Designing a minibinder against Pseudomonas Immunity protein 53

Target sequence: MHNVRLIKYVWTHQTPEISSEWSKFLLEVELPFVPFHGLNIQLPDQRAWRIRDVEWNVEEQTFRCHIEDQFMNLLDVDDSYEDWIDTLLECGWELSGRYTNEHNNT

Starting binder sequence: RDLTIEELAALLRERFARNPRTSITFDHGGRRFLAFLDPEENAFKVIDNAAIRSDDGYFGDYVSIRASPLDDDDFNEKMEEVLRRVLNR

Modelled complex:
């Protein structure tokens, strides 16, 4: 079995450039195979998440996998940042940090 | 005009000292980047915003930060190194 840390970012808006805040979520899982770019992981009672990036951390003996970021769709009235945070917490994800995003326009 | 690497590192240190959970979006060389601290992973990270939206599997470069003061000269040199690697790609 391989130790895998899934990493997901959730943004307040449609792109990072216009988002004022974002959150980082972690989920620890074990896989019987080495995770790879493009793998869709179907977790119990959750939608499938597509892996974007895979990194092996030698000290932790863990694969770090960044899955697809979540952005808000302004045309979907049910698509809110706080609802996504609540949903991920209910699905067992750990909220690792919330960031205020500042723009340095020079 | 673009900030120099040294000016950018100084700006980031000032913002992180004010709030270690701030991220800064900035332009450099016609590209847009996101910089932030990730203390749970002992990392300073800089990510090309195009990579955040793309499916090419790229993580930004990072440097390990231990739970040391943000005004540590060693940390500042490491921040500048990361910025040079990422911004000059």
């Amino acid at each position: 079995m391989h130790n895998v840390r899934l990493i997901k970012y959730v943004w307040t808006h449609q792109t990072p450039e216009i988002s004022s805040e974002w959150s980082k979520f972690l989920l620890e899982v074990e896989l019987p195979f080495v995770p790879f770019h493009g793998l869709n992981i179907q977790l119990p009672d959750q939608r499938a998440w597509r892996i974007r990036d895979v990194e092996w951390n030698v000290e932790e003996q863990t694969f770090r996998c960044h899955i697809e970021d979540q952005f808000m769709n302004l045309l979907d009235v049910d698509d809110s940042y706080e609802d996504w945070i609540d949903t991920l917490l209910e699905c067992g994800w750990e909220l690792s940090g919330r960031y205020t995003n500042e723009h340095n326009n020079t | 005009r673009d900030l120099t690497i040294e000016e950018l590192a100084a700006l980031l240190r000032e913002r992180f000292a004010r709030n270690p959970r701030t991220s800064i979006t900035f332009d450099h060389g016609g590209r847009r980047f996101l910089a932030f601290l990730d203390p749970e992973e002992n990392a300073f990270k800089v990510i090309d915003n195009a990579a955040i939206r793309s499916d090419d599997g790229y993580f930004g470069d990072y440097v390990s930060i231990r739970a040391s003061p943000l005004d540590d000269d060693d940390f500042n040199e490491k921040m500048e190194e990361v910025l040079r690697r990422v911004l000059n790609r």

All structures and binding effects described here are predicted by computation, not measured in a laboratory.

1. The predicted binding call for E40L is a large loss. Binder loop residue Glu40 only grazes target Ser96, whereas leucine rests against target Leu26. A new hydrophobic contact does not explain the decline, so the lost negative charge may be what matters. The starting design remains the running best.

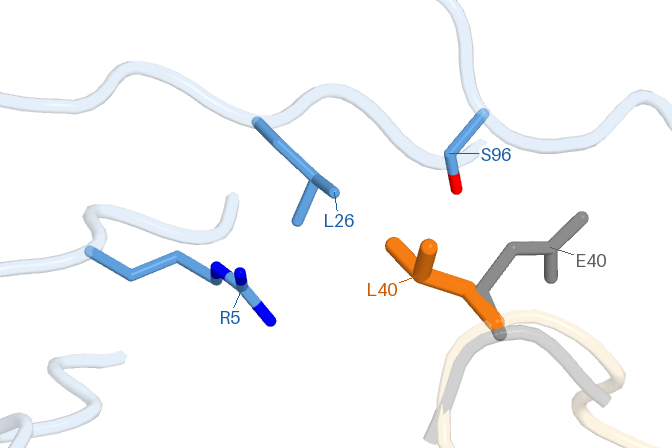
E40L near target Arg5, Leu26 and Ser96, with the old side chain gray, the new one orange and target residues blue. These views use one predicted model apiece and draw its polar contacts as dashes; only those that persist from model to model count as bonds in the text.

2. At first pass, L34V seems to hurt predicted binding badly. Leu34, on the binder's second strand, lies against target Trp11 and Trp22. With valine, no reliable bound arrangement emerges. The shorter side chain probably cannot reach across these rings, and leucine stays.

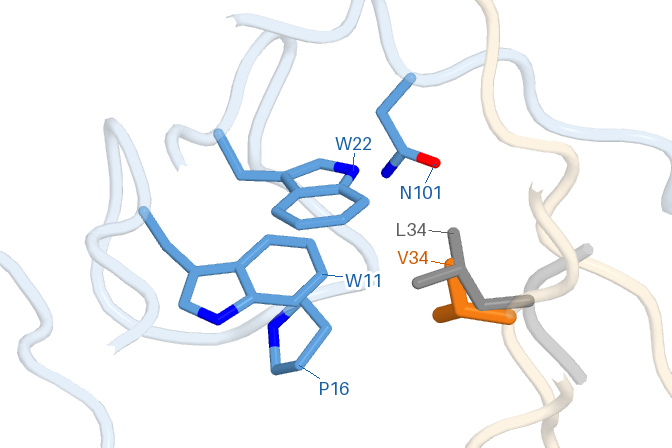
L34V with target Trp11, Pro16, Trp22 and Asn101.

3. Note that S23V is expected to weaken the complex greatly. Ser23, on the binder's first strand, hydrogen-bonds to target Trp22 and Asn101 and pairs backbones with Thr100 and Glu102. Valine instead touches target Trp11 and Asn101, and the binder shifts, losing the strand pairing here and its Arg15 salt bridge to target Glu102. The site appears to need a small polar side chain, so serine stays.

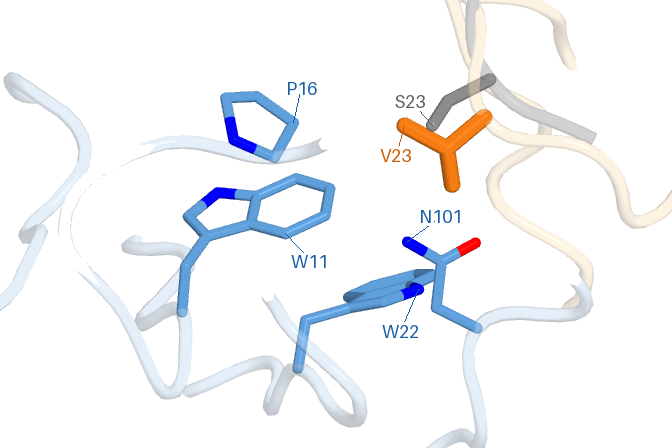
S23V near target Trp11, Trp22 and Asn101, with the old binder overlaid on the new pose.

4. Relative to the running best, I24K + F36L + D38W makes a far poorer predicted binder and is dropped. Binder Ile24 has only marginal contacts, but on the second strand Phe36 leans on target Trp22 and Tyr99, and Asp38 forms a salt bridge with target Lys24. The mutant has no dependable pose, and no single swap can be blamed.

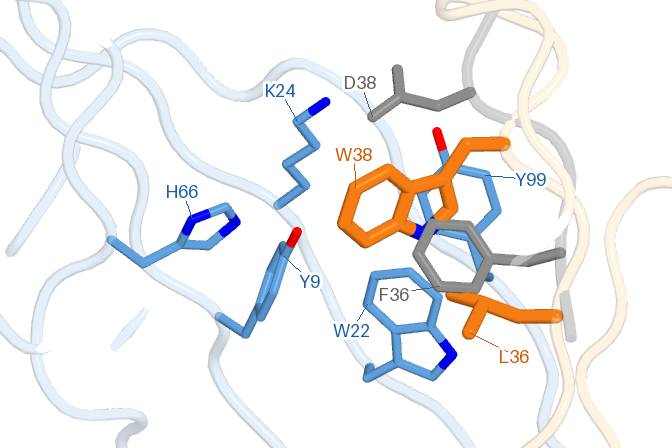
D38W and F36L with target Tyr9, Trp22, Lys24 and Tyr99.

5. The computed call for R1L + R21H + E40K is a loss. Binder position 1 gives up a faint touch on target Thr106. In a binder loop, His21 keeps the backbone bond to target Thr100 but loses arginine's hydrogen bonds to Ser96 and Tyr99. Binder Lys40 pairs with target Glu94, yet this does not rescue the combination, which is set aside.

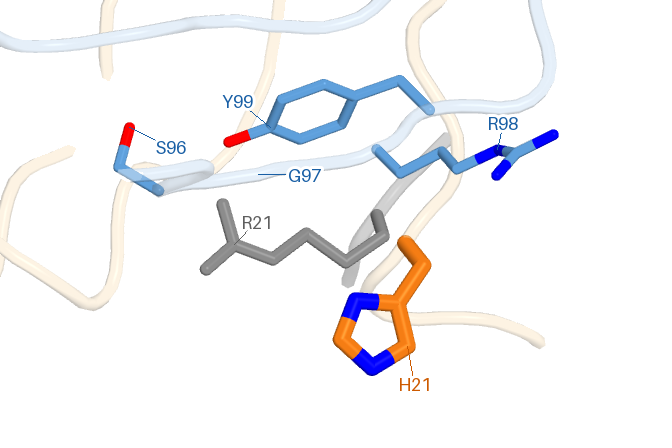
R21H beside target Ser96, Gly97, Arg98 and Tyr99.

6. On a first look, F36M seems to hurt predicted binding. Methionine still meets target Trp22 but no longer Tyr99, and binder Leu37 loses its backbone hydrogen bond to that tyrosine. Binder Glu40 gains salt bridges to target Arg5 and Lys24, evidently without compensating. A flat ring probably spans the aromatic surface better than a flexible chain, and Phe36 stays.

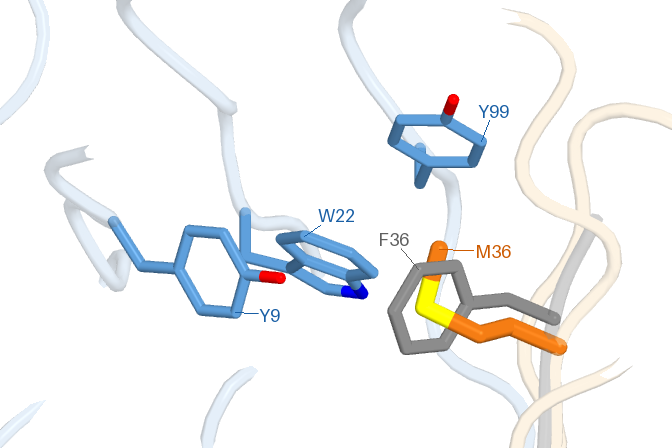
F36M with target Tyr9, Trp22 and Tyr99.

7. D38Q + E40Q + K45L is expected to weaken the complex sharply. Binder Gln38 reduces the salt bridge with target Lys24 to a hydrogen bond, while Gln40 still just brushes target Ser96. Binder Leu45 removes a positive charge close to target Lys24. Losing the acids may outweigh that relief, though the swaps are not separated. None is kept.

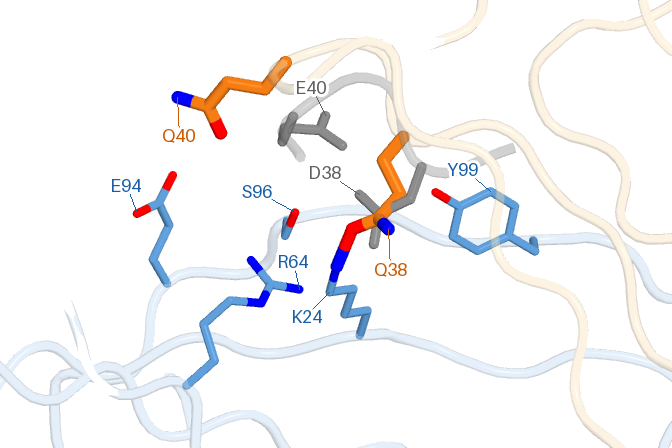
D38Q and E40Q with target Lys24, Arg64, Glu94 and Ser96.

8. Against the running best, S23L + F36L + E40H makes a much poorer predicted binder, with no trustworthy pose. It removes the binder's serine hydroxyl beside target Trp22, its ring against target Tyr99 and a loop acid. Each position has already suffered from a lone swap, so any could contribute. The mutant is discarded.

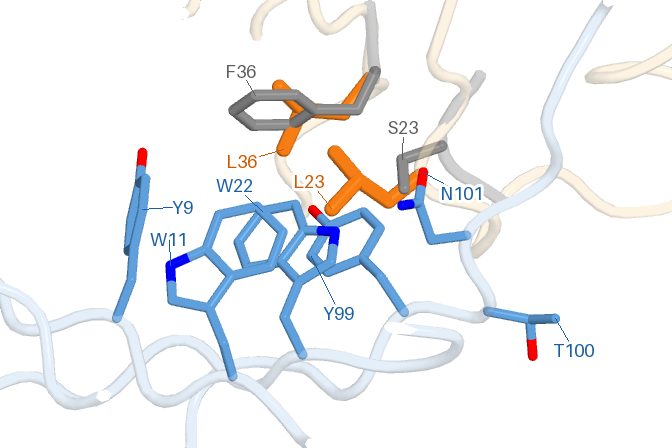
S23L and F36L near target Trp22, Tyr99 and Asn101, with the mutant overlaid on the earlier pose.

9. The predicted call for R21E is a gain. Binder Glu21 keeps only the backbone bond to target Thr100, so arginine's side-chain contacts appear dispensable. Elsewhere, binder Arg15 hydrogen-bonds to target Asn104, and binder Glu40 bridges to target Arg5 and Lys24. A more negative binder may suit this basic region, but the direct contacts do not explain the gain. This becomes the running best.

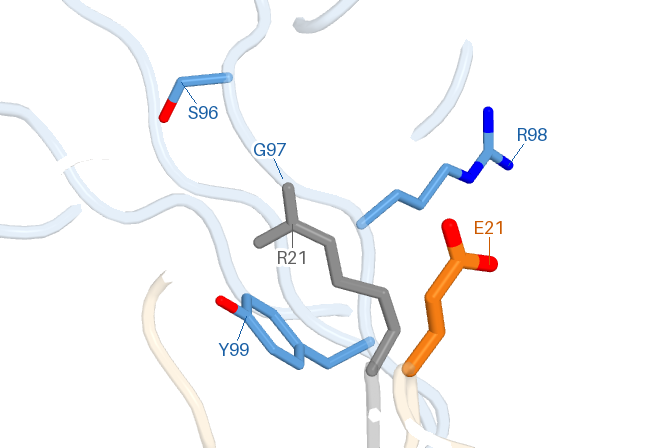
R21E beside target Ser96, Gly97, Arg98 and Tyr99.

10. At first pass, L37A + E41D + F59H seems to hurt predicted binding severely. Binder Ala37 loses the backbone bond to target Tyr99. Binder loop residue Glu41 bridges to target Lys24 and Arg64, but the shorter aspartate reaches only Arg64. Binder position 59 has no stable contact before or after, and the binder's second helix loses backbone bonds to target Arg52. The cause is unresolved, and the swaps are dropped.

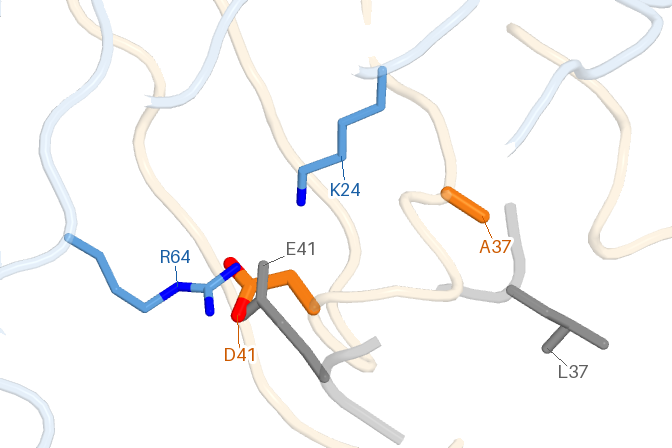
E41D and L37A with target Lys24 and Arg64.

11. Note that I24V + T25N + N76V is expected to strengthen the complex. On the binder's first strand, Val24 remains marginal. Asn25 keeps the backbone pairing with target Glu102 and Asn104 but loses threonine's contacts with Asn101 and His103. Binder position 76, in the third helix, has no lasting target contact either way. Binder Arg32 gains hydrogen bonds to target His103 and Asn105, which may help. No swap earns individual credit, and all join R21E in the running best.

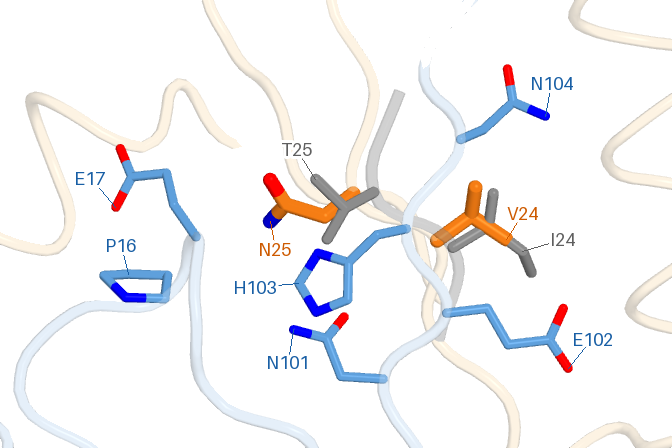
T25N and I24V with target Asn101, Glu102, His103 and Asn104.

12. Relative to the running best, E41Q makes a roughly equivalent predicted binder. Glutamine gives up the salt bridges to target Lys24 and Arg64 but still lies along Arg64 and hydrogen-bonds to it. Length and polarity may matter more than charge here. Glu41 is retained.

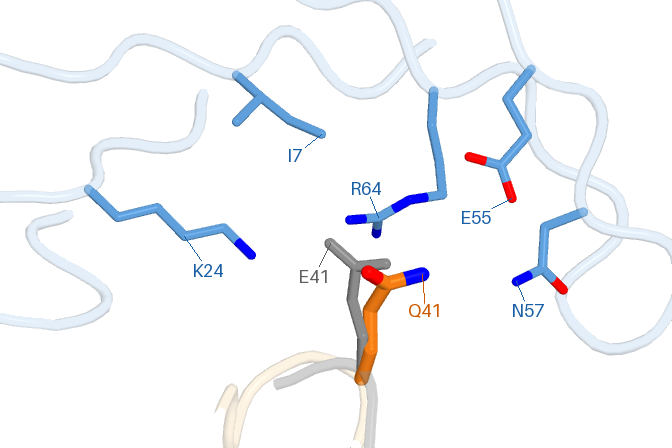
E41Q with target Lys24, Glu55 and Arg64.

13. The computed call for D38L + E41R + A51E is a large loss, and no convincing pose is found. The mutant removes acids facing target Lys24 and Arg64 and puts a positive charge in their vicinity, plausibly causing repulsion. Binder Ala51 had offered a backbone bond to target Arg52, and its swap cannot be judged separately. Nothing carries forward.

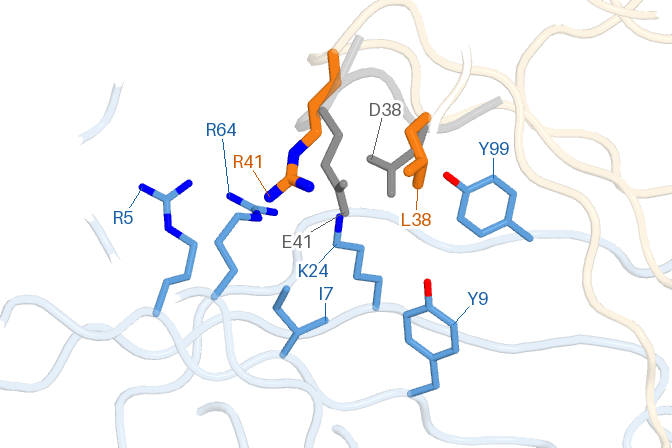
E41R and D38L near target Arg5, Lys24 and Arg64, with the mutant overlaid on the earlier pose.

14. On a first look, R1H + F26I + I52R seems neutral for predicted binding. Binder positions 1 and 26 are peripheral before and after. In the binder's second helix, Ile52 nestles against target Trp11 and Pro16 and makes a backbone bond to target Arg52. Its replacement instead meets target Tyr9 and forms a salt bridge with Asp69. The exchanges may cancel, and the running best stands.

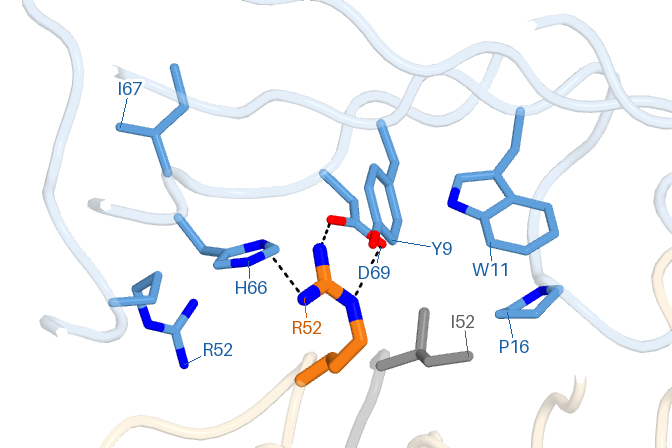
I52R with target Tyr9, Trp11, Pro16 and Asp69.

15. R53F is expected to leave the complex about as strong as before. Binder Arg53, also in the second helix, touches target Pro16 and pairs with Glu17. Phenylalanine trades that salt bridge for packing against Thr15, Pro16 and Phe71. These target loops seem to accept either chemistry, and arginine stays.

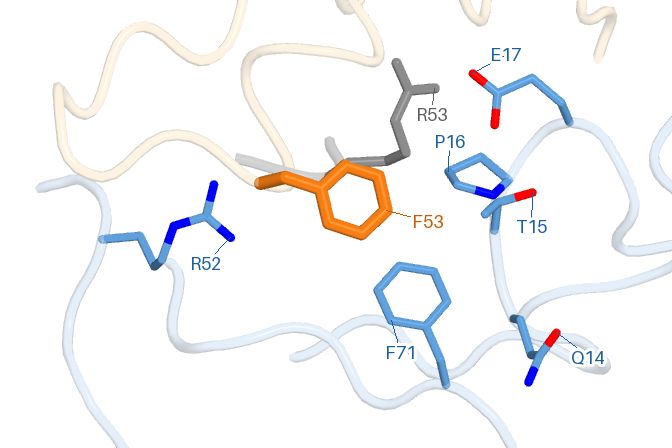
R53F with target Thr15, Pro16, Glu17 and Phe71.

16. Against the running best, F36Y + E40R + G57Y makes a far poorer predicted binder. Binder Tyr36 preserves the aromatic packing and adds a hydrogen bond to target Tyr9, while binder position 57 remains marginal. Binder Glu40 had bridged to target Arg5, Lys24 and Arg64, whereas arginine pairs with Glu28 and Glu94 but sits near the like charge of Arg5. The charge reversal is a likely, though unisolated, cause. The mutant is dropped.

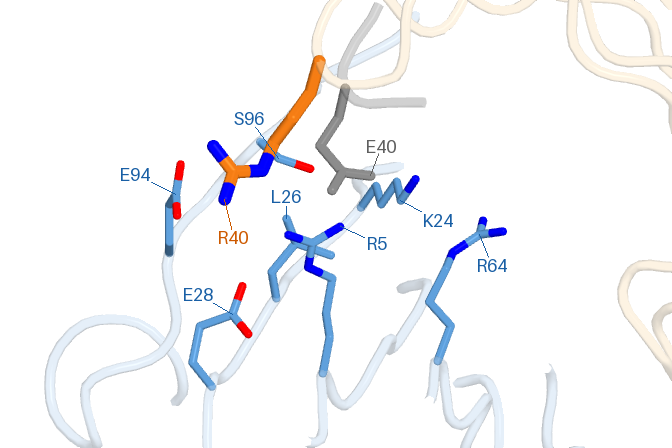
E40R with target Arg5, Lys24, Glu28, Arg64 and Glu94.

The best design overall is mutant 11, which carries R21E + I24V + T25N + N76V. It is predicted to bind better than the starting design, with a confidently modelled interface.

Final binder sequence: RDLTIEELAALLRERFARNPETSVNFDHGGRRFLAFLDPEENAFKVIDNAAIRSDDGYFGDYVSIRASPLDDDDFVEKMEEVLRRVLNR

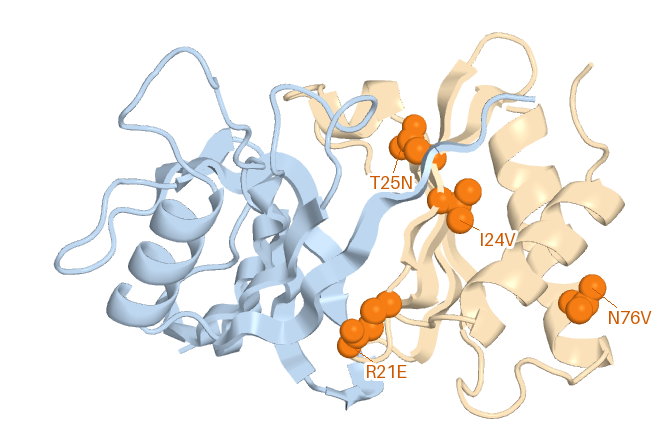
The final complex, with the target pale blue, the binder pale orange and side chains that differ from the start as orange spheres.

The predictions favor a binder that pairs its backbone at positions 21, 23 and 25 with target Thr100, Glu102 and Asn104. Position 23 is best left as a small, hydrogen-bonding serine, while 21 does well as glutamate. Leucine at 34 and phenylalanine at 36 cover the target's Trp11, Trp22 and Tyr99.

The target's basic patch of Arg5, Lys24 and Arg64 appears to want acids at binder positions 38 and 40. Every mutant replacing either fares worse, although Asp38 is never swapped alone. Binder position 41 accepts glutamate or glutamine, and 52 and 53 seem to tolerate both hydrophobic and positive side chains. The predictions argue against valine at 23 or 34, against methionine in place of the ring at 36, and against giving up the acids at 38 and 40, even for a new contact.